Researcher: The target is reactive intermediate/imine deaminase from a Planctomycetota bacterium.

Target sequence: MSSCSSPSTSPTHRPAGNALGPYSASVTAGNTTYVSGQVSPHADFATEVRGTIAKVKAQLARAGLTLADVVAATVYLTDIGNYGAFNEIYQAEFPAPYPARACVAVKQLPANARVEIMVTATR

Starting minibinder: QPFQFEADPDNPEEAADQVMDAAIEFLDENGLVDDGLFDAIVELLVEADPGGEGFFTQAELAEFVARIQEFLAEAAERARNGDDDDDDDHHH

All structures and changes in binding here are predicted, not measured.

Does the first trial, D17A with M20F and D28S, gain or lose affinity?

Modeller: It loses a great deal of predicted affinity. In the starting design, our template, Asp17 forms a salt bridge with target Lys55, Met20 rests against target Ala54, Lys55 and Ala58, and Asp28 hydrogen-bonds to target Thr47. The variant has no reliable placement, so its contacts are unknown.

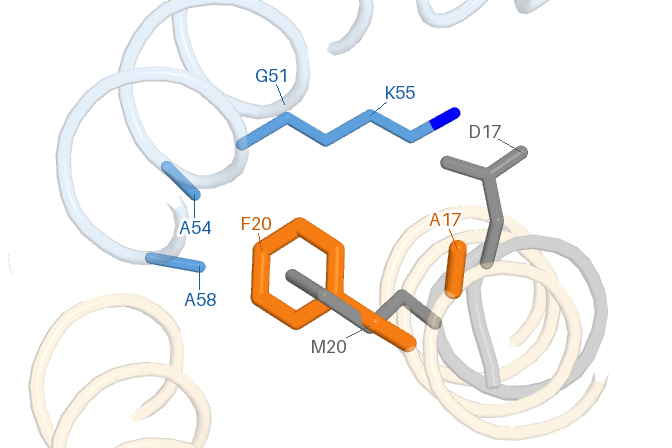
M20F and D17A on the template's pose near target Ala54, Lys55 and Ala58, with old side chains gray, new ones orange and target residues blue. Each close-up shows one of several predicted models, with close polar atoms joined by dashes; the description keeps to bonds found in a majority of the models.

Researcher: Which way does binding move with E14V, D39E and G52D?

Modeller: Downward, in the prediction, with an uncertain pose. Binder Glu14 and Gly52 only graze the target, while Asp39 pairs with target Lys57. Glutamate keeps that charge but adds length, which may fit less well.

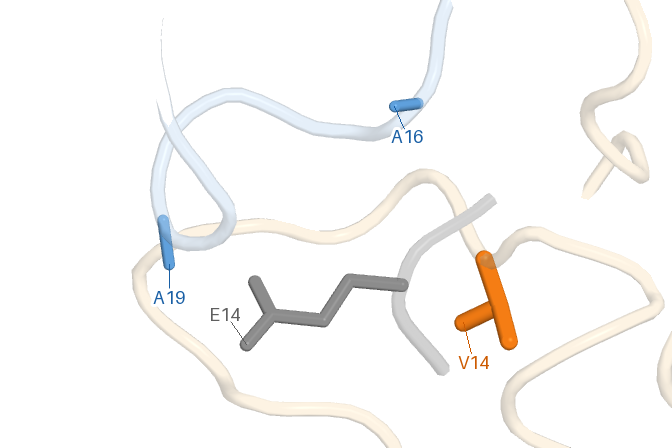
E14V on the template's pose, beside target Ala16 and Ala19.

Researcher: Should I prioritize D21L, I24K and V33T?

Modeller: No, predicted binding falls sharply, and no pose is dependable. Leucine cannot reproduce binder Asp21's polar bonds to target Ser40 and Lys55. Lysine also puts charge where binder Ile24 meets target His42 and Gly51, plausibly another cost.

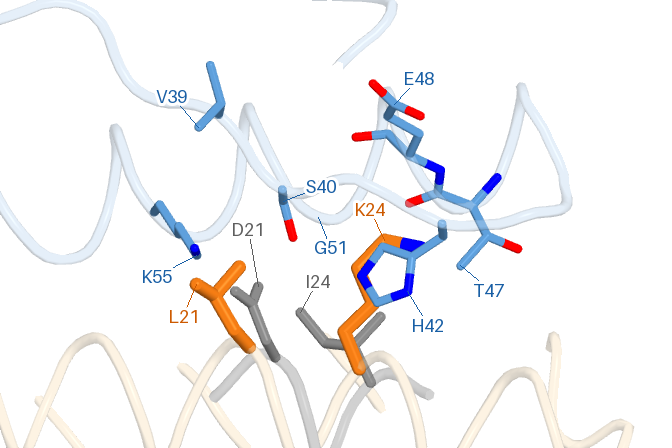
I24K and D21L on the template's pose, near target Ser40, His42, Gly51 and Lys55.

Researcher: How does V19L with V46A compare with the template?

Modeller: It probably underperforms badly, and the model cannot place it confidently. Binder Val19 has no stable target contact and Val46 only brushes target Ala61, so contacts don't explain this. The binder's own helix packing may suffer.

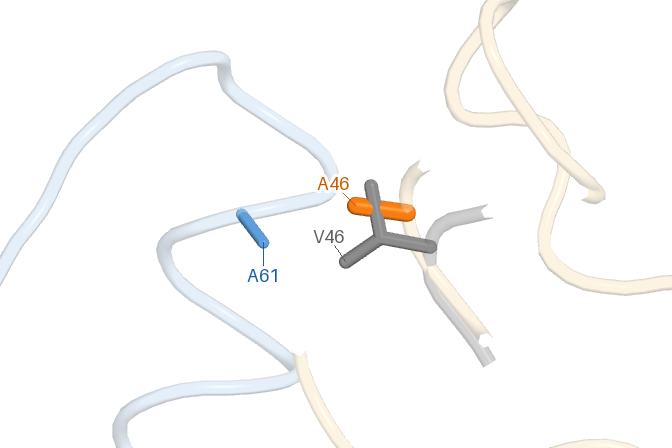
V46A beside target Ala61.

Researcher: Is affinity gained or lost with D17R and G52I?

Modeller: Much is predicted to be lost, leaving no trustworthy pose. Arginine reverses the binder's charge opposite target Lys55. Isoleucine may also strain the binder's loop, where flexible Gly52 skims target Arg14 and Arg62.

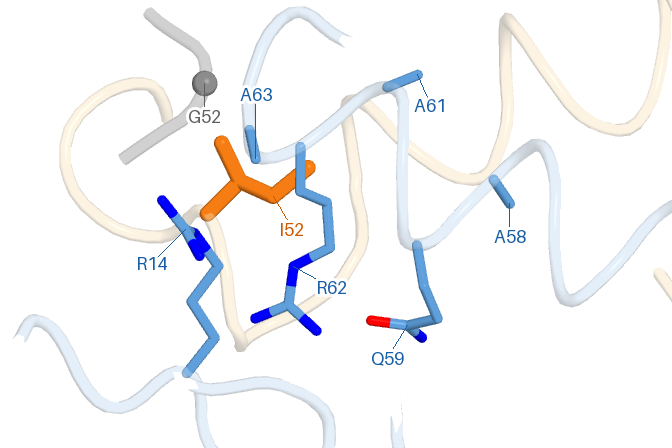
G52I on the template's pose, near target Arg14 and Arg62.

Researcher: What direction does binding take with E14Q and D17I?

Modeller: Steeply downward, by prediction, and the placement is unresolved. Binder Glu14 makes little contact, so I suspect isoleucine's inability to replace Asp17's salt bridge, though neither change is isolated.

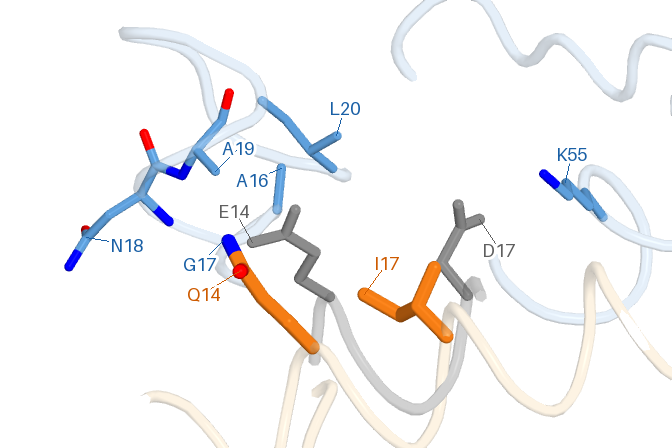
D17I and E14Q on the template's pose, near target Ala16, Ala19 and Lys55.

Researcher: Is N11L, E25N and V42K worth prioritizing?

Modeller: No, expected binding drops far, without a settled pose. Binder Asn11 is peripheral, but Glu25 hydrogen-bonds to target His42, and Val42 in the second helix sits against target Ala54 and Lys57. A lysine there could repel Lys57.

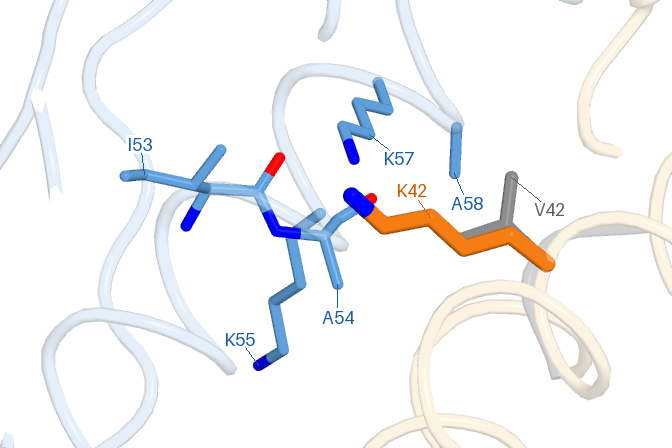
V42K on the template's pose, near target Ala54 and Lys57.

Researcher: Evaluate E13M, I24V and D35E against the template.

Modeller: It probably does far worse, and its pose is unreliable. Methionine cannot keep binder Glu13's salt bridge to target Arg62, valine offers less packing surface, and glutamate lengthens the side chain paired with target Arg50. Any could contribute.

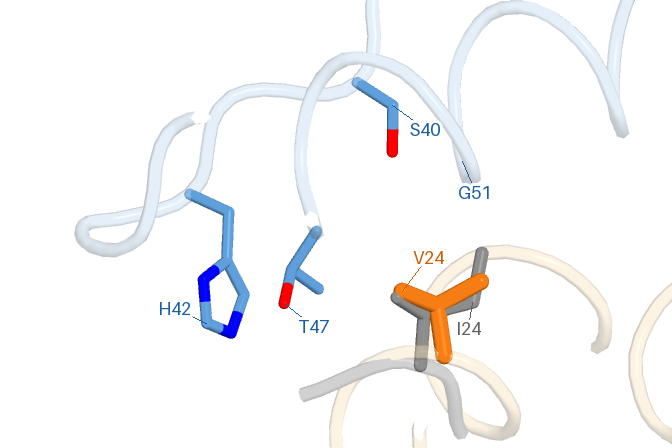
I24V near target His42 and Gly51.

Researcher: Do D28T and D39Y gain or lose affinity?

Modeller: They lose heavily in the model, which finds no convincing pose. Both remove negative charges lying near target acids, Asp44 and Glu93. Any relief may be outweighed by losing binder Asp39's bridge to target Lys57.

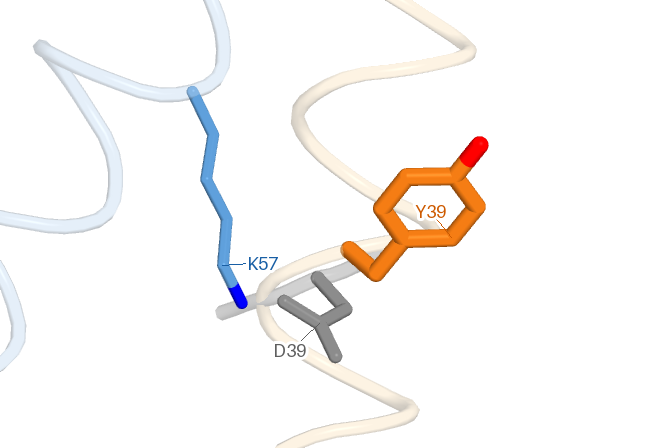
D39Y beside target Lys57.

Researcher: Which way does binding go with D17N, D28M and F55Y?

Modeller: Upward: predicted binding improves, and this becomes the template. Binder Met28 lies across target Ser40, His42, Thr47 and Gly51, with a backbone hydrogen bond to His42 and no charge to repel target Asp44. Binder Asn17 hydrogen-bonds to target Gln59 and Arg62 instead of pairing with Lys55, while Tyr55 loses phenylalanine's contact with target Pro15. Methionine's broad packing is a plausible cause, but it isn't isolated.

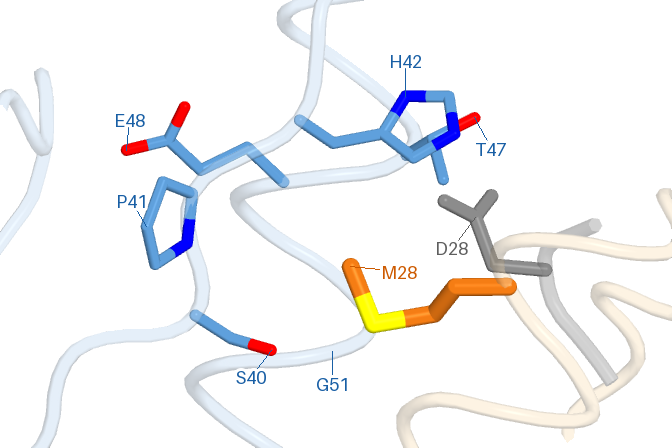
D28M near target Ser40, His42, Thr47 and Gly51, with the old binder overlaid on the new pose.

Researcher: Should N17L with E25D be a priority?

Modeller: No, modelled binding falls a long way. Binder Leu17 touches target Pro15, Ala16 and Arg62 but cannot make asparagine's hydrogen bonds. Binder Asp25 keeps the bridge Glu25 now makes to target Lys55, but loses the packing against it. This first-helix position 17 seems to need polar bonding.

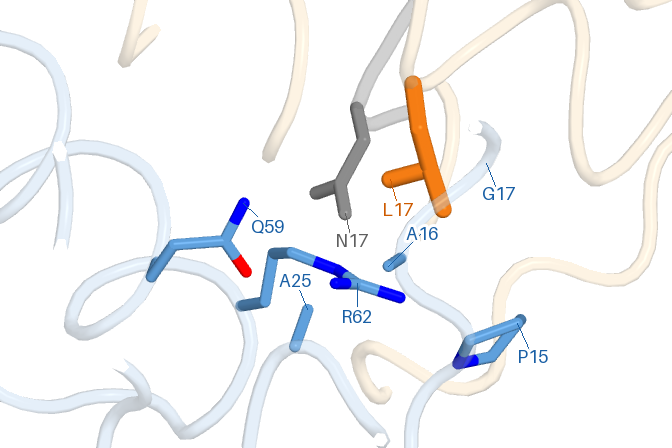
N17L near target Pro15, Ala16, Gln59 and Arg62.

Researcher: How do E14Q and D35S measure up?

Modeller: They probably outperform the template, and both are carried forward. Binder Gln14 keeps contact with target Gly17, reaches Pro15 and hydrogen-bonds to Ala16's backbone. Binder Ser35 gives up the bridge to target Arg50 but also removes a like charge near target Glu93. This suggests E14Q was not the main problem alongside D17I.

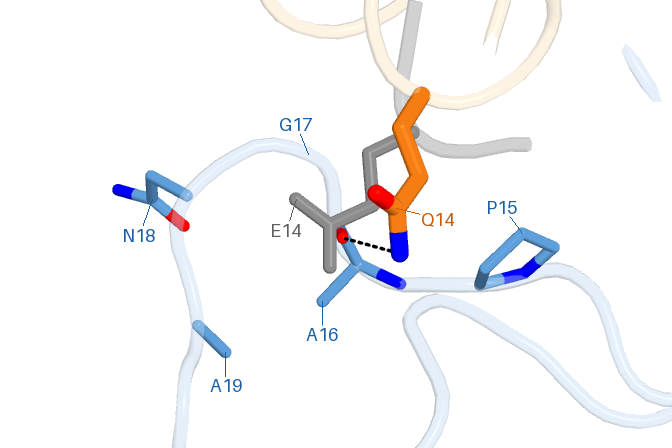
E14Q beside target Pro15, Ala16 and Gly17.

Researcher: Does affinity rise or fall with E13P and I24V?

Modeller: It is predicted to fall. Binder Pro13 loses Glu13's backbone hydrogen bond to target Arg62. Binder Val24 still meets target Gly51, Ala54 and Lys55, though perhaps less snugly, and neighbouring Glu25 stops leaning on Lys55.

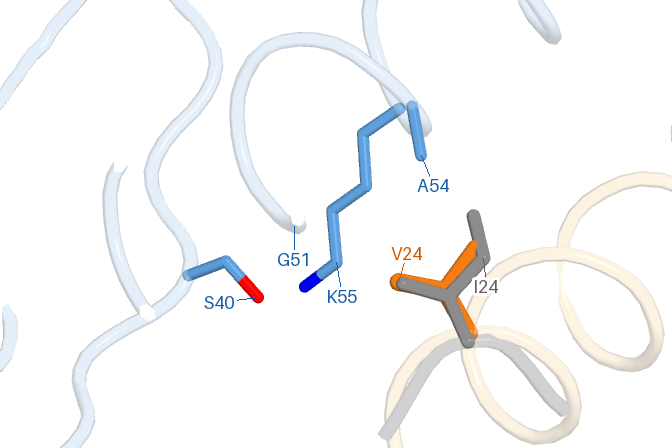
I24V near target Gly51, Ala54 and Lys55.

Researcher: What is the direction for E13D with N17D?

Modeller: Upward in the prediction, making this the template. Binder Asp13 loses the backbone bond to target Arg62, and Gln14 loses its bond to target Ala16. But binder Asp17, previously resting on target Gly17 and Arg62, adds a salt bridge to Arg62 and hydrogen bonds to Gln59 and Gly17's backbone. The restored charge, now with a different partner, likely outweighs the losses.

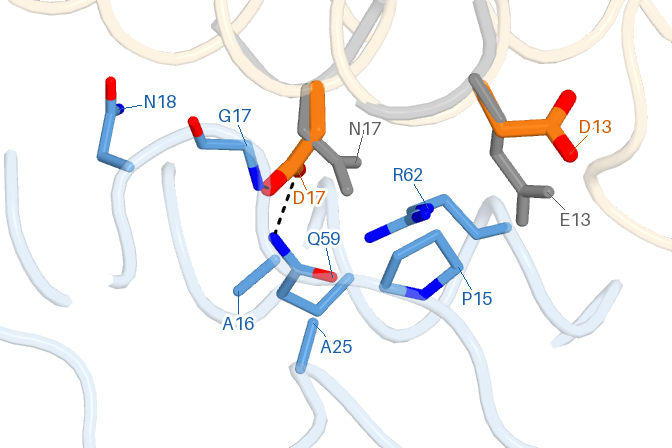
N17D and E13D near target Pro15, Gly17, Gln59 and Arg62.

Researcher: Would you prioritize M20F with D34K?

Modeller: No, predicted binding falls. Binder Phe20 extends methionine's contact with target Ala58 to Ala54 and Lys55, but binder Ile24 loses Gly51 and Ala54, and Asp17 packs less against Arg62. The ring may crowd its neighbours. Binder position 34 makes no lasting contact either way.

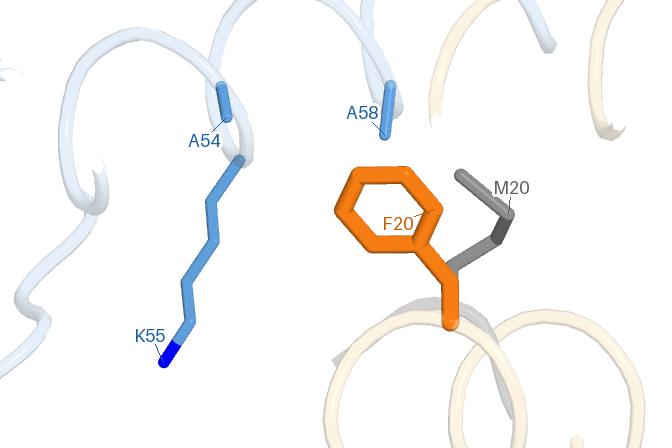
M20F against target Ala54, Lys55 and Ala58.

Researcher: How do P9L and V33T compare with the template?

Modeller: They probably match it, so it stays. Binder position 9 remains off the interface, and the similarly shaped Thr33 keeps valine's contact with target Thr47. Binder Met20 and Asp21 lose some packing, at no evident cost.

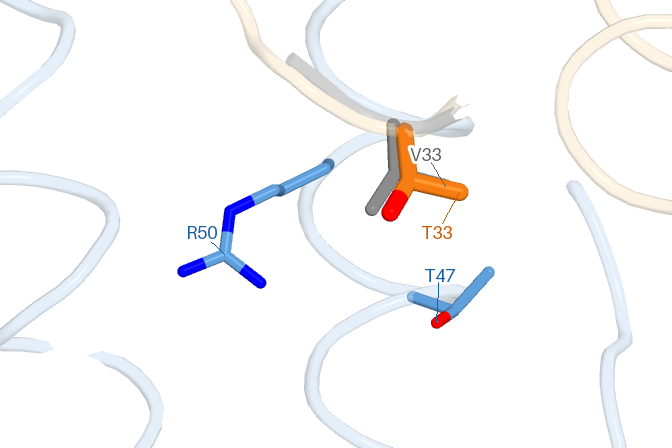
V33T near target Thr47 and Arg50.

Researcher: Is there a gain or loss with L37N and D49N?

Modeller: Neither; predicted affinity is about unchanged, and the template stands. Binder position 37 has no consistent target contact, and Asn49 gives up only a glancing one with target Arg62, so little seems at stake.

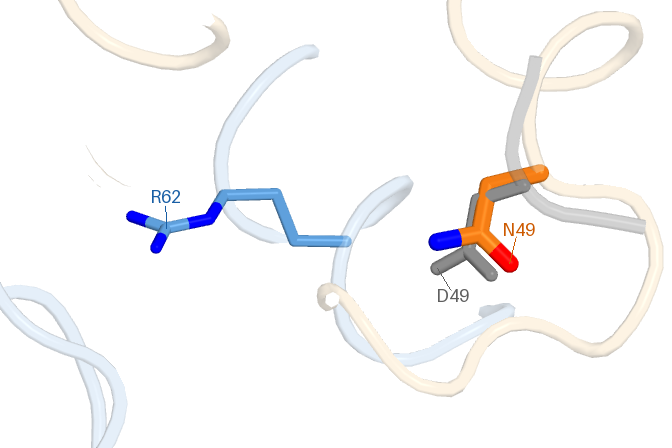
D49N near target Arg62.

Researcher: Where does binding head with M20A, E25R and E29P?

Modeller: Far downward, as predicted, with no credible pose. Alanine shortens the binder side chain touching target Ala58, and arginine sets a positive charge against target Lys55. Proline at peripheral position 29 may distort the binder's first helix.

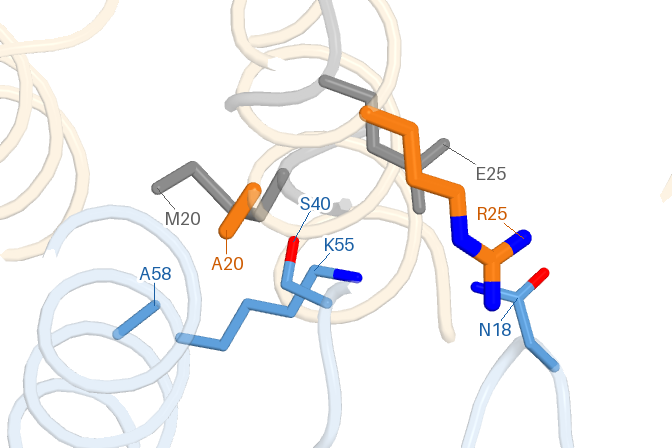
E25R and M20A on the template's pose, near target Lys55 and Ala58.

Researcher: Should I prioritize Q14V, I24M and M28Q?

Modeller: No, predicted binding falls greatly. Binder Val14 shifts from target Pro15 to Ala16 and Gly17, and Met24 loses target Ala54. Binder Gln28 hydrogen-bonds to target Ser40 and Thr47, but loses methionine's contact with Gly51 and backbone bond to His42. Polar bonds may be a poor substitute for nonpolar packing here.

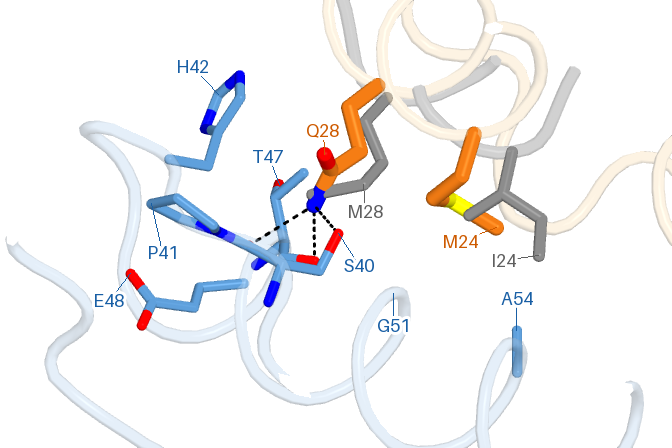
M28Q and I24M near target Ser40, His42, Thr47, Gly51 and Ala54.

Researcher: Which design is best overall?

Modeller: The template from the E13D and N17D trial, predicted to bind far better than the start, with a confident interface. Its net changes are E13D, E14Q, D28M, D35S and F55Y.

Final sequence: QPFQFEADPDNPDQAADQVMDAAIEFLMENGLVDSGLFDAIVELLVEADPGGEGYFTQAELAEFVARIQEFLAEAAERARNGDDDDDDDHHH

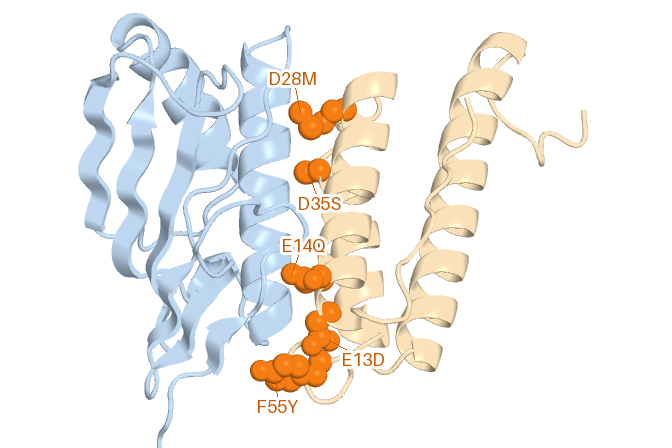
The final complex, target pale blue and binder pale orange, with side chains that differ from the start as orange spheres.

Researcher: What does this target want from a binder?

Modeller: The predictions favor nonpolar side chains against the target helix bearing Gly51, Ala54 and Ala58, whose small residues allow close approach. The binder supplies Met20, Ile24 and Met28 from its first helix, and Phe38, Val42 and Leu45 from its second.

Around that patch, they favor acids facing the target's positive charges: binder Asp17 at Arg62, Glu25 at Lys55 and Asp39 at Lys57. Binder Asp21 hydrogen-bonds to target Asn18, and neutral Gln14 and Ser35 suit the edges.

They disfavor nonpolar residues at binder position 17, positive charges at 17, 24, 25 or 42, resizing Met20 or replacing Ile24, and proline in the first helix. Every trial combined changes, so these single-position preferences remain inferences.